Target, an ABM domain-containing protein: MIAVIFEVWPADGEKQHYLDIAASLRAGLETIDGFLSVERFQSISNPQKMLSLSFFRDEEAVKAWRNTPPHRTAQSLGRSGVFSDYRLRIAHVMRDYGLQDREEAPADSRVAHPAEGSVSG

Starting binder, a 67-residue minibinder: SEEEKRELLEMLMKAFKAMLYVFMRRMRKAMEEMSGEERRRAMRKITREFMEAMEDLMEILMEVLSQ

Co-folded model of the target and the binder:
Amino acid sequence: MIAVIFEVWPADGEKQHYLDIAASLRAGLETIDGFLSVERFQSISNPQKMLSLSFFRDEEAVKAWRNTPPHRTAQSLGRSGVFSDYRLRIAHVMRDYGLQDREEAPADSRVAHPAEGSVSG
Amino acid sequence: SEEEKRELLEMLMKAFKAMLYVFMRRMRKAMEEMSGEERRRAMRKITREFMEAMEDLMEILMEVLSQ
Repeated sequence: MIAVIFEVWPADGEKQHYLDIAASLRAGLETIDGFLSVERFQSISNPQKMLSLSFFRDEEAVKAWRNTPPHRTAQSLGRSGVFSDYRLRIAHVMRDYGLQDREEAPADSRVAHPAEGSVSG
Repeated sequence: SEEEKRELLEMLMKAFKAMLYVFMRRMRKAMEEMSGEERRRAMRKITREFMEAMEDLMEILMEVLSQ
């Protein structure tokens, strides 16, 4: 599982353009084989800073998304000055567990695996 | 599909409008807030970034139109 961590600082007066572009990308993103999820956050300490956090099955899925016309359009807009700054990190997810989903937490795993339907009803 | 093509073209139109707006805004700020060589360097940078982004959009447009 790959995490794509995109920090963005929209240029002054361009926050709405960024949000409109991000909204236009959602439908295309959901059609990518290997797309898992995406969510956007606003920084509490700096309201001008946004975070887009998305998860993909593998790097092939990330590459497929990057090569789509919507994503390439968003990159072009970023280069045109919509962002005052940005930072992108691509990371392997070593472990994936939560408050209830503990299957990967006890495992000393060298490779993170998605937990599959293990909670008894 | 023809619906996907239409949606992509609409997205490109919105992107072109946003790009032009940003370009004009950045140029106006440089003219108002800078002078001399600093202004010339800023205007050249803004123009280069706009032209490079426009070339990218035109390539994407041609790909969409060829579908």

The site is a mostly helical surface of the target, including His17, Ile21, Ser24, Leu25 and much of the stretch from Pro69 to Ser80, bordered by the loop residues Asp12, Glu14, Gly81 and Val82. Two binder helices lie against it. All structures and outcomes here come from computation, not experiment. From here on, residues are the binder's unless marked as the target's.

## Mutant 1

The changes are Ala15 to Glu, Val22 to Ser and Asp56 to Glu. Ala15 rests on target Leu77, Val22 meets target Glu14 and Gly81, and Asp56 forms a salt bridge with target Arg79. If only improvements are kept, does this mutant qualify?

Result: It doesn't; predicted binding goes down. The modelled complex is too uncertain to show new contacts, though a charge beside the nonpolar target Leu77 is one plausible cost.

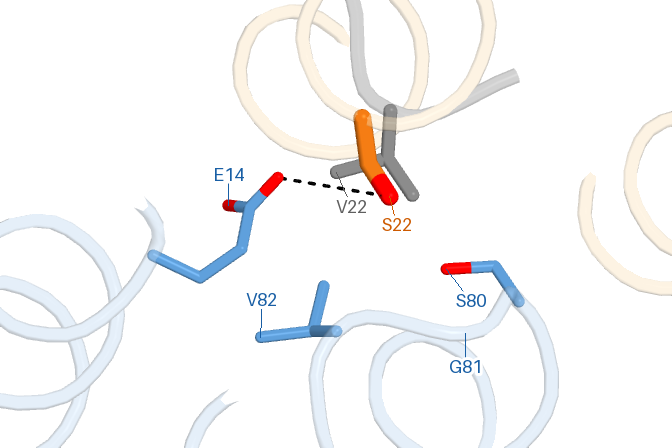
Val22 to Ser, with the old side chain gray, the new one orange, and target Glu14, Ser80, Gly81 and Val82 blue. Only one of the repeated predictions is pictured each time, with dashes for its possible hydrogen bonds; a bond that most other predictions lack is treated as absent in the text.

## Mutant 2

Ala18 touches target His17, Met19 lies across target Ser76, Leu77 and Ser80, and Asp56 pairs with target Arg79. What is the verdict on Ala18 to Ser, Met19 to Tyr and Asp56 to Leu?

Result: Unfavourable, with weaker predicted binding and no dependable placement of the binder. A rigid ring may fit poorly where flexible methionine lies, but any of the changes could be responsible.

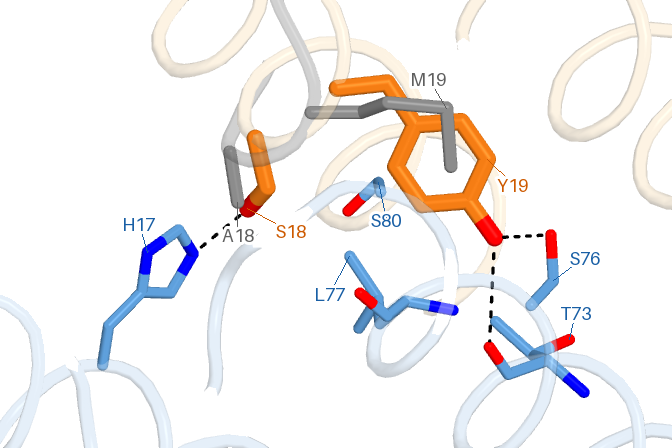
Met19 to Tyr and Ala18 to Ser, near target His17, Ser76, Leu77 and Ser80.

## Mutant 3

Leu12 only grazes target Thr73, while Ile60 sits against target Pro69 and Arg72. How does a mutant with Leu12 to Thr and Ile60 to Glu compare with the starting design?

Result: It falls short in predicted affinity, and its contacts are uncertain. Glutamate could in principle pair with target Arg72, but probably makes a poor cover for the nonpolar ring of target Pro69.

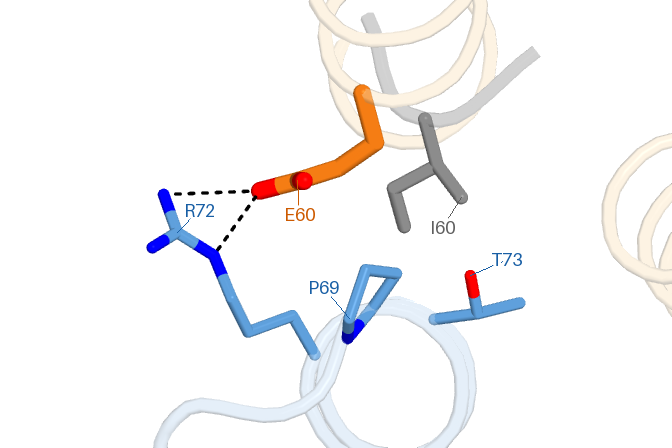
Ile60 to Glu, beside target Pro69, Arg72 and Thr73.

## Mutant 4

Tyr21 leans on target His17, and Val22 on target Glu14 and Gly81. Is Tyr21 to Leu with Val22 to Arg an upgrade or a downgrade?

Result: A predicted downgrade, so the starting design stays. No reliable structure explains the loss, though a long, charged arginine may be hard to fit into valine's place.

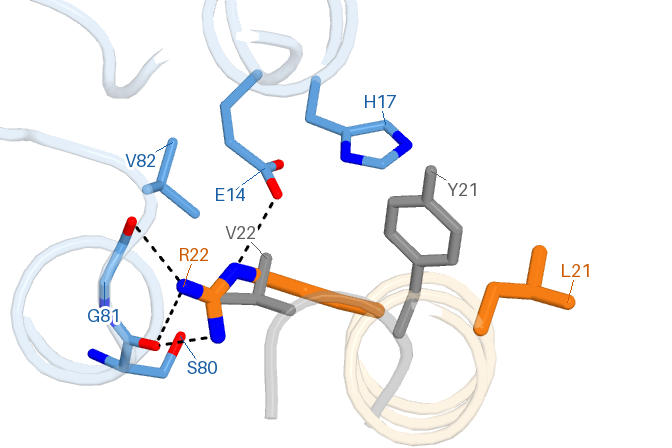
Val22 to Arg and Tyr21 to Leu, near target Glu14, His17, Gly81 and Val82.

## Mutant 5

Ala53 contacts target Ser80, and Ile60 contacts target Pro69 and Arg72. How would Ala53 to Gly and Ile60 to Val affect engagement with the target?

Result: They strengthen modelled engagement, making this the best design so far. Val60 keeps isoleucine's partners, while Gly53 only brushes target Ser76 and Ser80. Elsewhere, Asp56 gains contact with target Ser76, and Val22 loses target Gly81. The smaller residues may let the second helix settle more comfortably, though their effects cannot be separated.

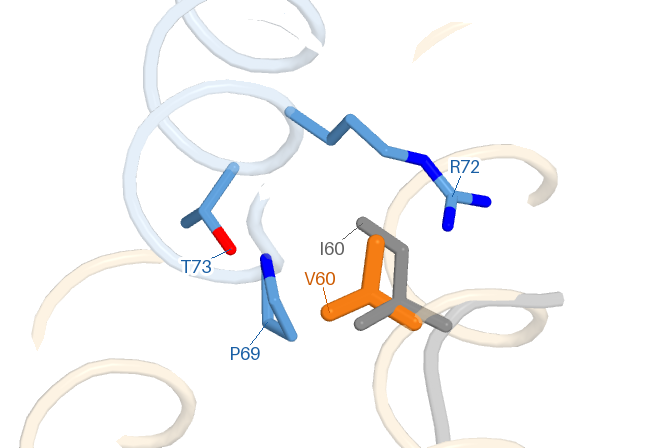
Ile60 to Val, beside target Pro69, Arg72 and Thr73.

## Mutant 6

Glu52 scarcely reaches target Arg79, Leu57 rests on target Thr73, and Glu63 forms a salt bridge with target Arg72. What happens with Glu52 to Gln, Leu57 to Lys and Glu63 to Tyr?

Result: Predicted binding gets far weaker, and the binder's position becomes unclear. Likely costs are the loss of the charge pair with target Arg72 and a charged lysine where leucine offers nonpolar contact.

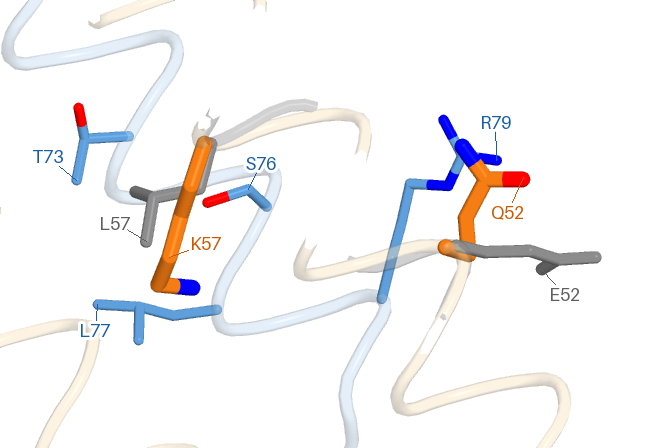
Leu57 to Lys and Glu52 to Gln, overlaid on the earlier design's pose, near target Thr73, Ser76, Leu77 and Arg79.

## Mutant 7

Glu49 lies against target Ser80, and Gly53 skims target Ser76 and Ser80. Does Glu49 to Ala with Gly53 to Glu qualify as an improvement?

Result: It doesn't; computed binding drops sharply, with no trustworthy arrangement of the complex. Position 53 may lie too close to the target helix to accept a long, charged side chain.

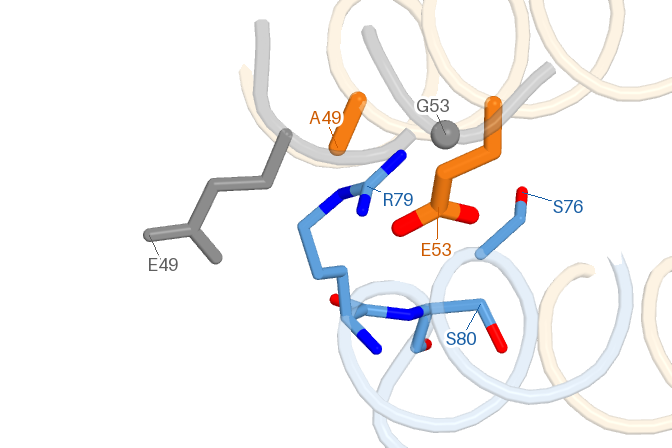
Gly53 to Glu and Glu49 to Ala, near target Ser76, Arg79 and Ser80.

## Mutant 8

Arg26 donates a hydrogen bond to the backbone of target Ser80, a residue that Glu49 also touches. What is the verdict on Arg26 to Tyr and Glu49 to Val?

Result: Strongly unfavourable, with much weaker predicted binding. The new contacts cannot be read reliably, but this edge of the site may suit flexible polar side chains better than a ring or a nonpolar branch.

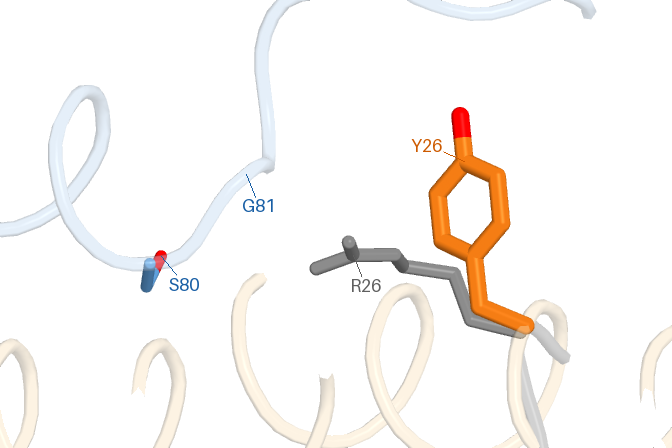
Arg26 to Tyr, overlaid on the earlier design's pose, beside target Ser80 and Gly81.

## Mutant 9

Glu49 touches target Ser80, while Asp56 contacts target Ser76 and forms a salt bridge with target Arg79. How does Glu49 to Gln with Asp56 to Gly compare with the best design so far?

Result: It outperforms that design in predicted affinity, and both changes carry forward. Gln49 still meets target Ser80. Gly56 gives up the salt bridge and only grazes target Ser76, which Leu57 now contacts again. Less bulk or less negative charge here may be worth more than the lost charge pair.

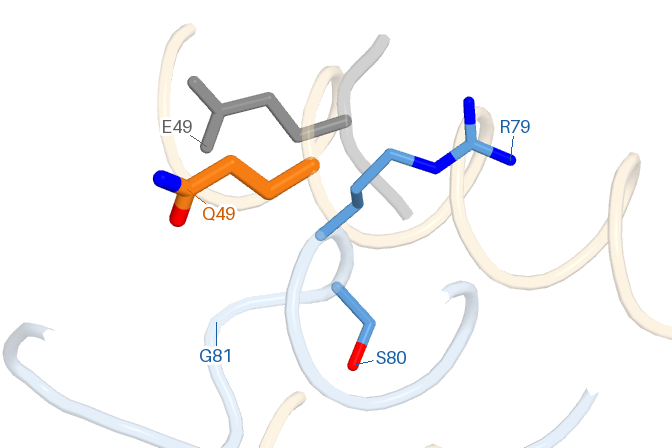
Glu49 to Gln, near target Arg79, Ser80 and Gly81.

## Mutant 10

Glu52 has only marginal contact with target Arg79, and Leu57 covers target Thr73 and Ser76. Is Glu52 to Pro with Leu57 to Phe an upgrade or a downgrade?

Result: A large predicted downgrade, with no well-defined bound structure. Proline lacks the backbone hydrogen that a helix uses for bonding, so it may distort the second helix. Phenylalanine may also crowd the interface.

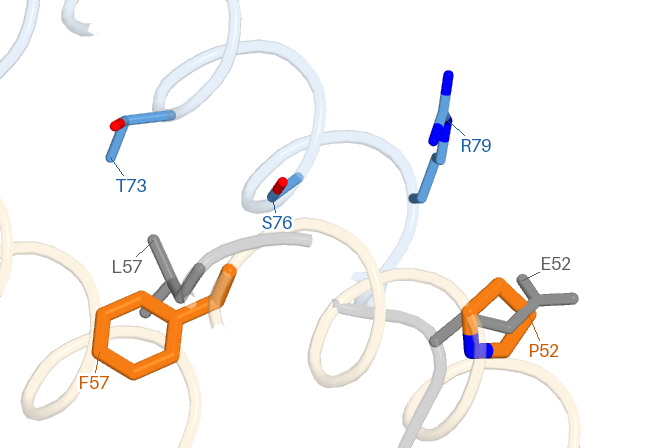
Leu57 to Phe and Glu52 to Pro, near target Thr73, Ser76 and Arg79.

## Mutant 11

Met11 nestles among target Ser24, Pro70 and Thr73, and Tyr21 leans on target His17. How would Met11 to Tyr and Tyr21 to His affect engagement?

Result: They weaken modelled engagement. Tyr11 keeps methionine's partners, adds target Leu25 and hydrogen-bonds to the backbone of target Pro70. However, His21 makes no lasting contact, and Ala18 also loses target His17. The losses around that histidine may outweigh the gains.

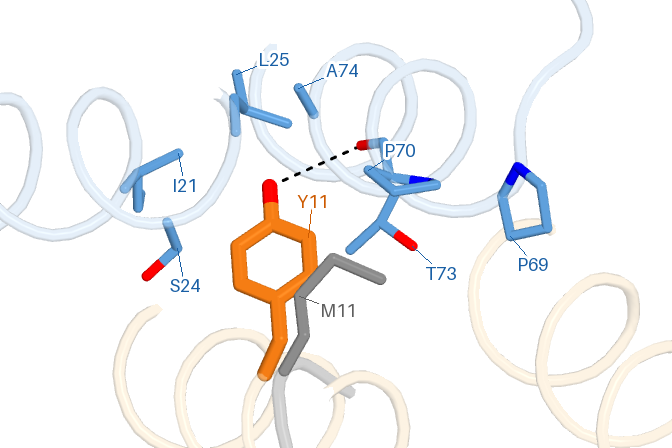
Met11 to Tyr, among target Ser24, Leu25, Pro70 and Thr73.

## Mutant 12

Leu8 touches target Pro70, Ala18 touches target His17, and Glu59 just brushes target Arg72. What happens with Leu8 to Asp, Ala18 to Leu and Glu59 to Lys?

Result: Predicted binding improves, and all three changes are kept. Leu18 spans target His17, Leu77 and Val82, Asp8 meets target Pro69 and Pro70, and Lys59 remains peripheral. Met11 also gains target Leu25, and Glu52 forms a salt bridge with target Arg79. Leucine plausibly helps by filling a nonpolar patch beyond alanine's reach, though the other changes may contribute.

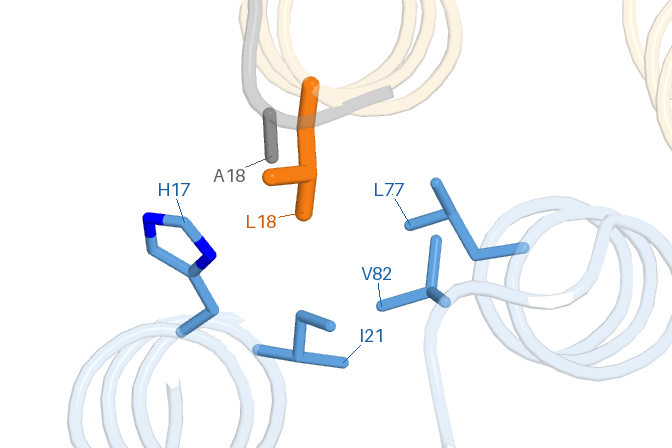
Ala18 to Leu, among target His17, Ile21, Leu77 and Val82.

## Mutant 13

Glu52 now pairs with target Arg79, while Gly56 hardly meets target Ser76. Does Glu52 to Leu with Gly56 to Asp qualify as an improvement?

Result: It doesn't; predicted binding goes down. Leu52 still touches target Arg79, but the salt bridge passes to Asp56, which also contacts target Ser76. Asp8 loses target Pro70, and Leu18 loses target Leu77. Holding the arginine from position 56 may shift the binder at the first helix's expense.

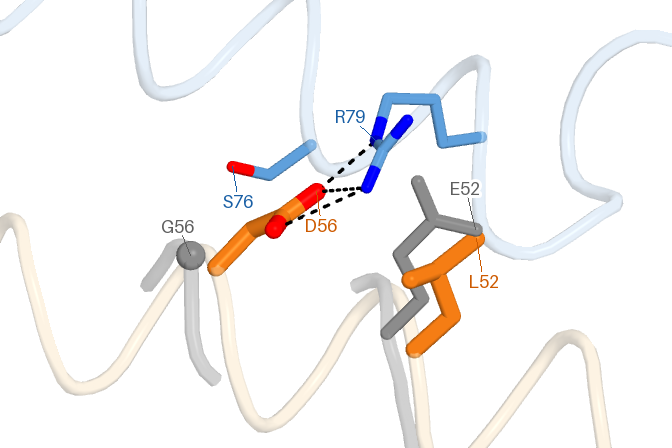
Gly56 to Asp and Glu52 to Leu, beside target Ser76 and Arg79.

## Mutant 14

Asp8 sits against target Pro69 and Pro70, and Glu52 pairs with target Arg79. Is Asp8 to Leu with Glu52 to Leu an upgrade or a downgrade?

Result: A downgrade in computed binding. Leu8 touches the same prolines, but Leu52 has no consistent partner. Leu12 loses target Thr73, and Leu18 loses target Leu77. The missing salt bridge is a likely cost, although position 8 may matter too.

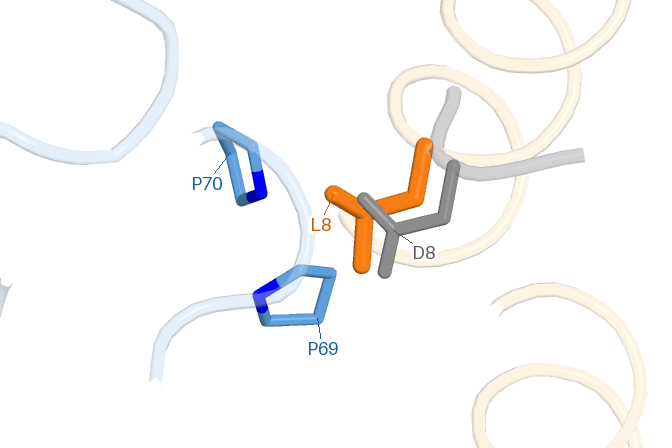
Asp8 to Leu, beside target Pro69 and Pro70.

## Mutant 15

Leu18 contacts target His17, Leu77 and Val82, while Gly56 grazes target Ser76. How would Leu18 to Ala and Gly56 to Asp affect engagement?

Result: They greatly weaken predicted engagement. Ala18 reaches only target His17. Asp56 contacts target Ser76 and pairs with target Arg79, while Glu52 loses its packing against that arginine. Mutant 13 shares Asp56 but keeps Leu18 and suffers less, which suggests that the leucine's reach matters.

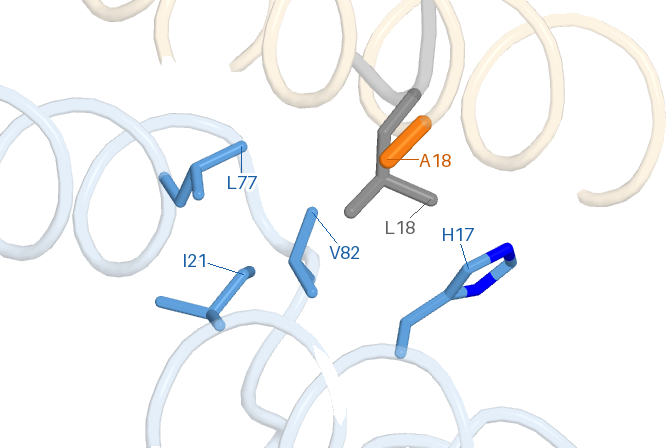
Leu18 to Ala, among target His17, Ile21, Leu77 and Val82.

## Mutant 16

Ala15 rests on target Leu77, and Glu52 forms its salt bridge with target Arg79. What happens with Ala15 to Met and Glu52 to Leu?

Result: Modelled binding gets far weaker. Met15 reaches target Ile21, Thr73 and Leu77, and Leu18 gains target Ile21. Yet Leu52 makes no stable contact, Asp8 loses target Pro70, and Leu57 loses target Ser76. The other mutants with Leu52 suffer less, so methionine may be wedging the surfaces apart despite its added contacts.

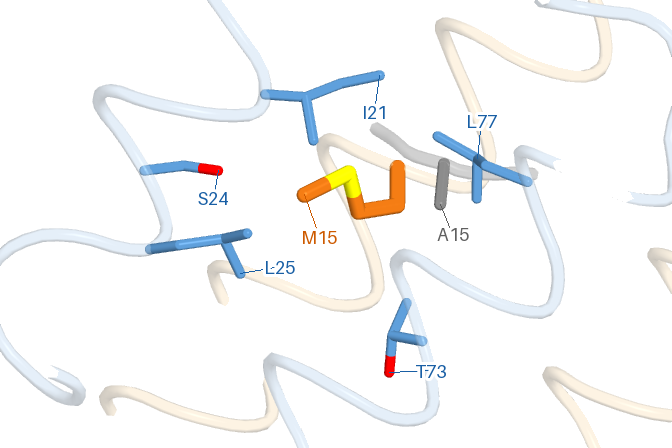
Ala15 to Met, near target Ile21, Thr73 and Leu77.

## Mutant 17

Ala15 contacts target Leu77, and Gly56 lightly brushes target Ser76. What is the verdict on Ala15 to Trp and Gly56 to Gln?

Result: Strongly unfavourable, with much weaker predicted binding and no reliable fit to the target. Both changes add bulk where the surfaces seem to approach closely, so crowding is a reasonable explanation.

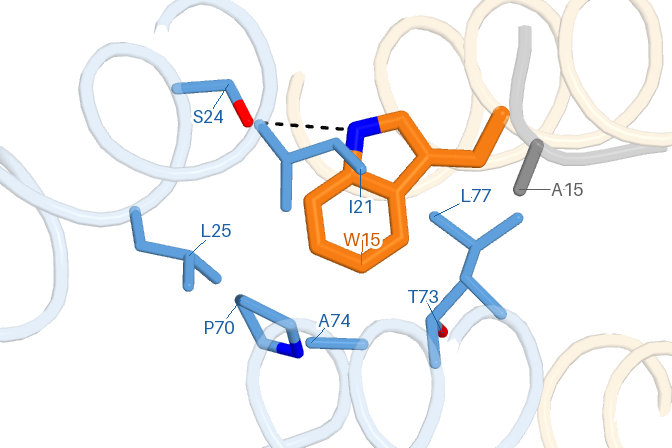
Ala15 to Trp, near target Ile21, Leu25, Thr73 and Leu77.

## The best design overall

Mutant 12 ranks highest, with a confidently modelled interface and far better predicted binding than the starting design. It carries Leu8 to Asp, Ala18 to Leu, Glu49 to Gln, Ala53 to Gly, Asp56 to Gly, Glu59 to Lys and Ile60 to Val.

Its sequence: SEEEKREDLEMLMKAFKLMLYVFMRRMRKAMEEMSGEERRRAMRKITRQFMEGMEGLMKVLMEVLSQ

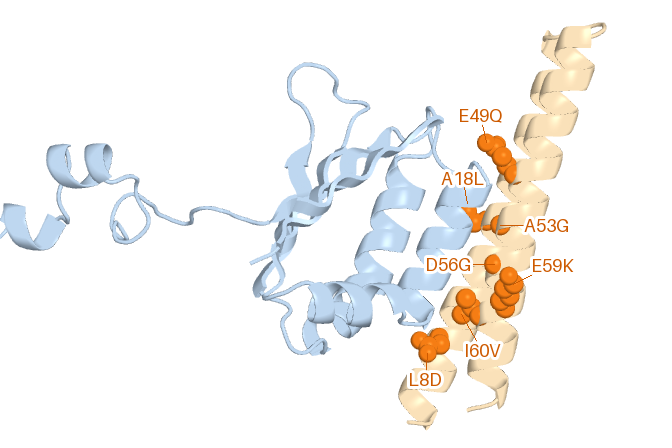
The final complex, with the target pale blue, the binder pale orange, and side chains that differ from the start as orange spheres.

## What this target wants

Every mutant combines changes, so preferences at single positions are inferences. On the first helix, the predictions favor nonpolar side chains of well-matched size: Met11 among target Ser24, Leu25, Pro70 and Thr73, a small Ala15 and a flexible Met19 on target Leu77, Leu18 across target His17, Leu77 and Val82, and Val22 beside target Val82. On the second helix, they favor Leu57 on target Thr73 and Ser76, a compact Val60 on target Pro69 and Arg72, and glycines at 53 and 56.

Around this core, the predictions favor polar and charged residues. Arg25 pairs with target Glu14, Glu52 with target Arg79, and Glu63 with target Arg72, while Gln49 meets target Ser80 and Asp8 meets target Pro69 and Pro70.

They disfavor bulk at 15, 53 and 56, charge at 15, 22, 57 and 60, proline within the second helix, shrinking Leu18, and giving up the charge of Glu52. Added contacts at one position appear worthwhile only when the rest of the interface stays well seated.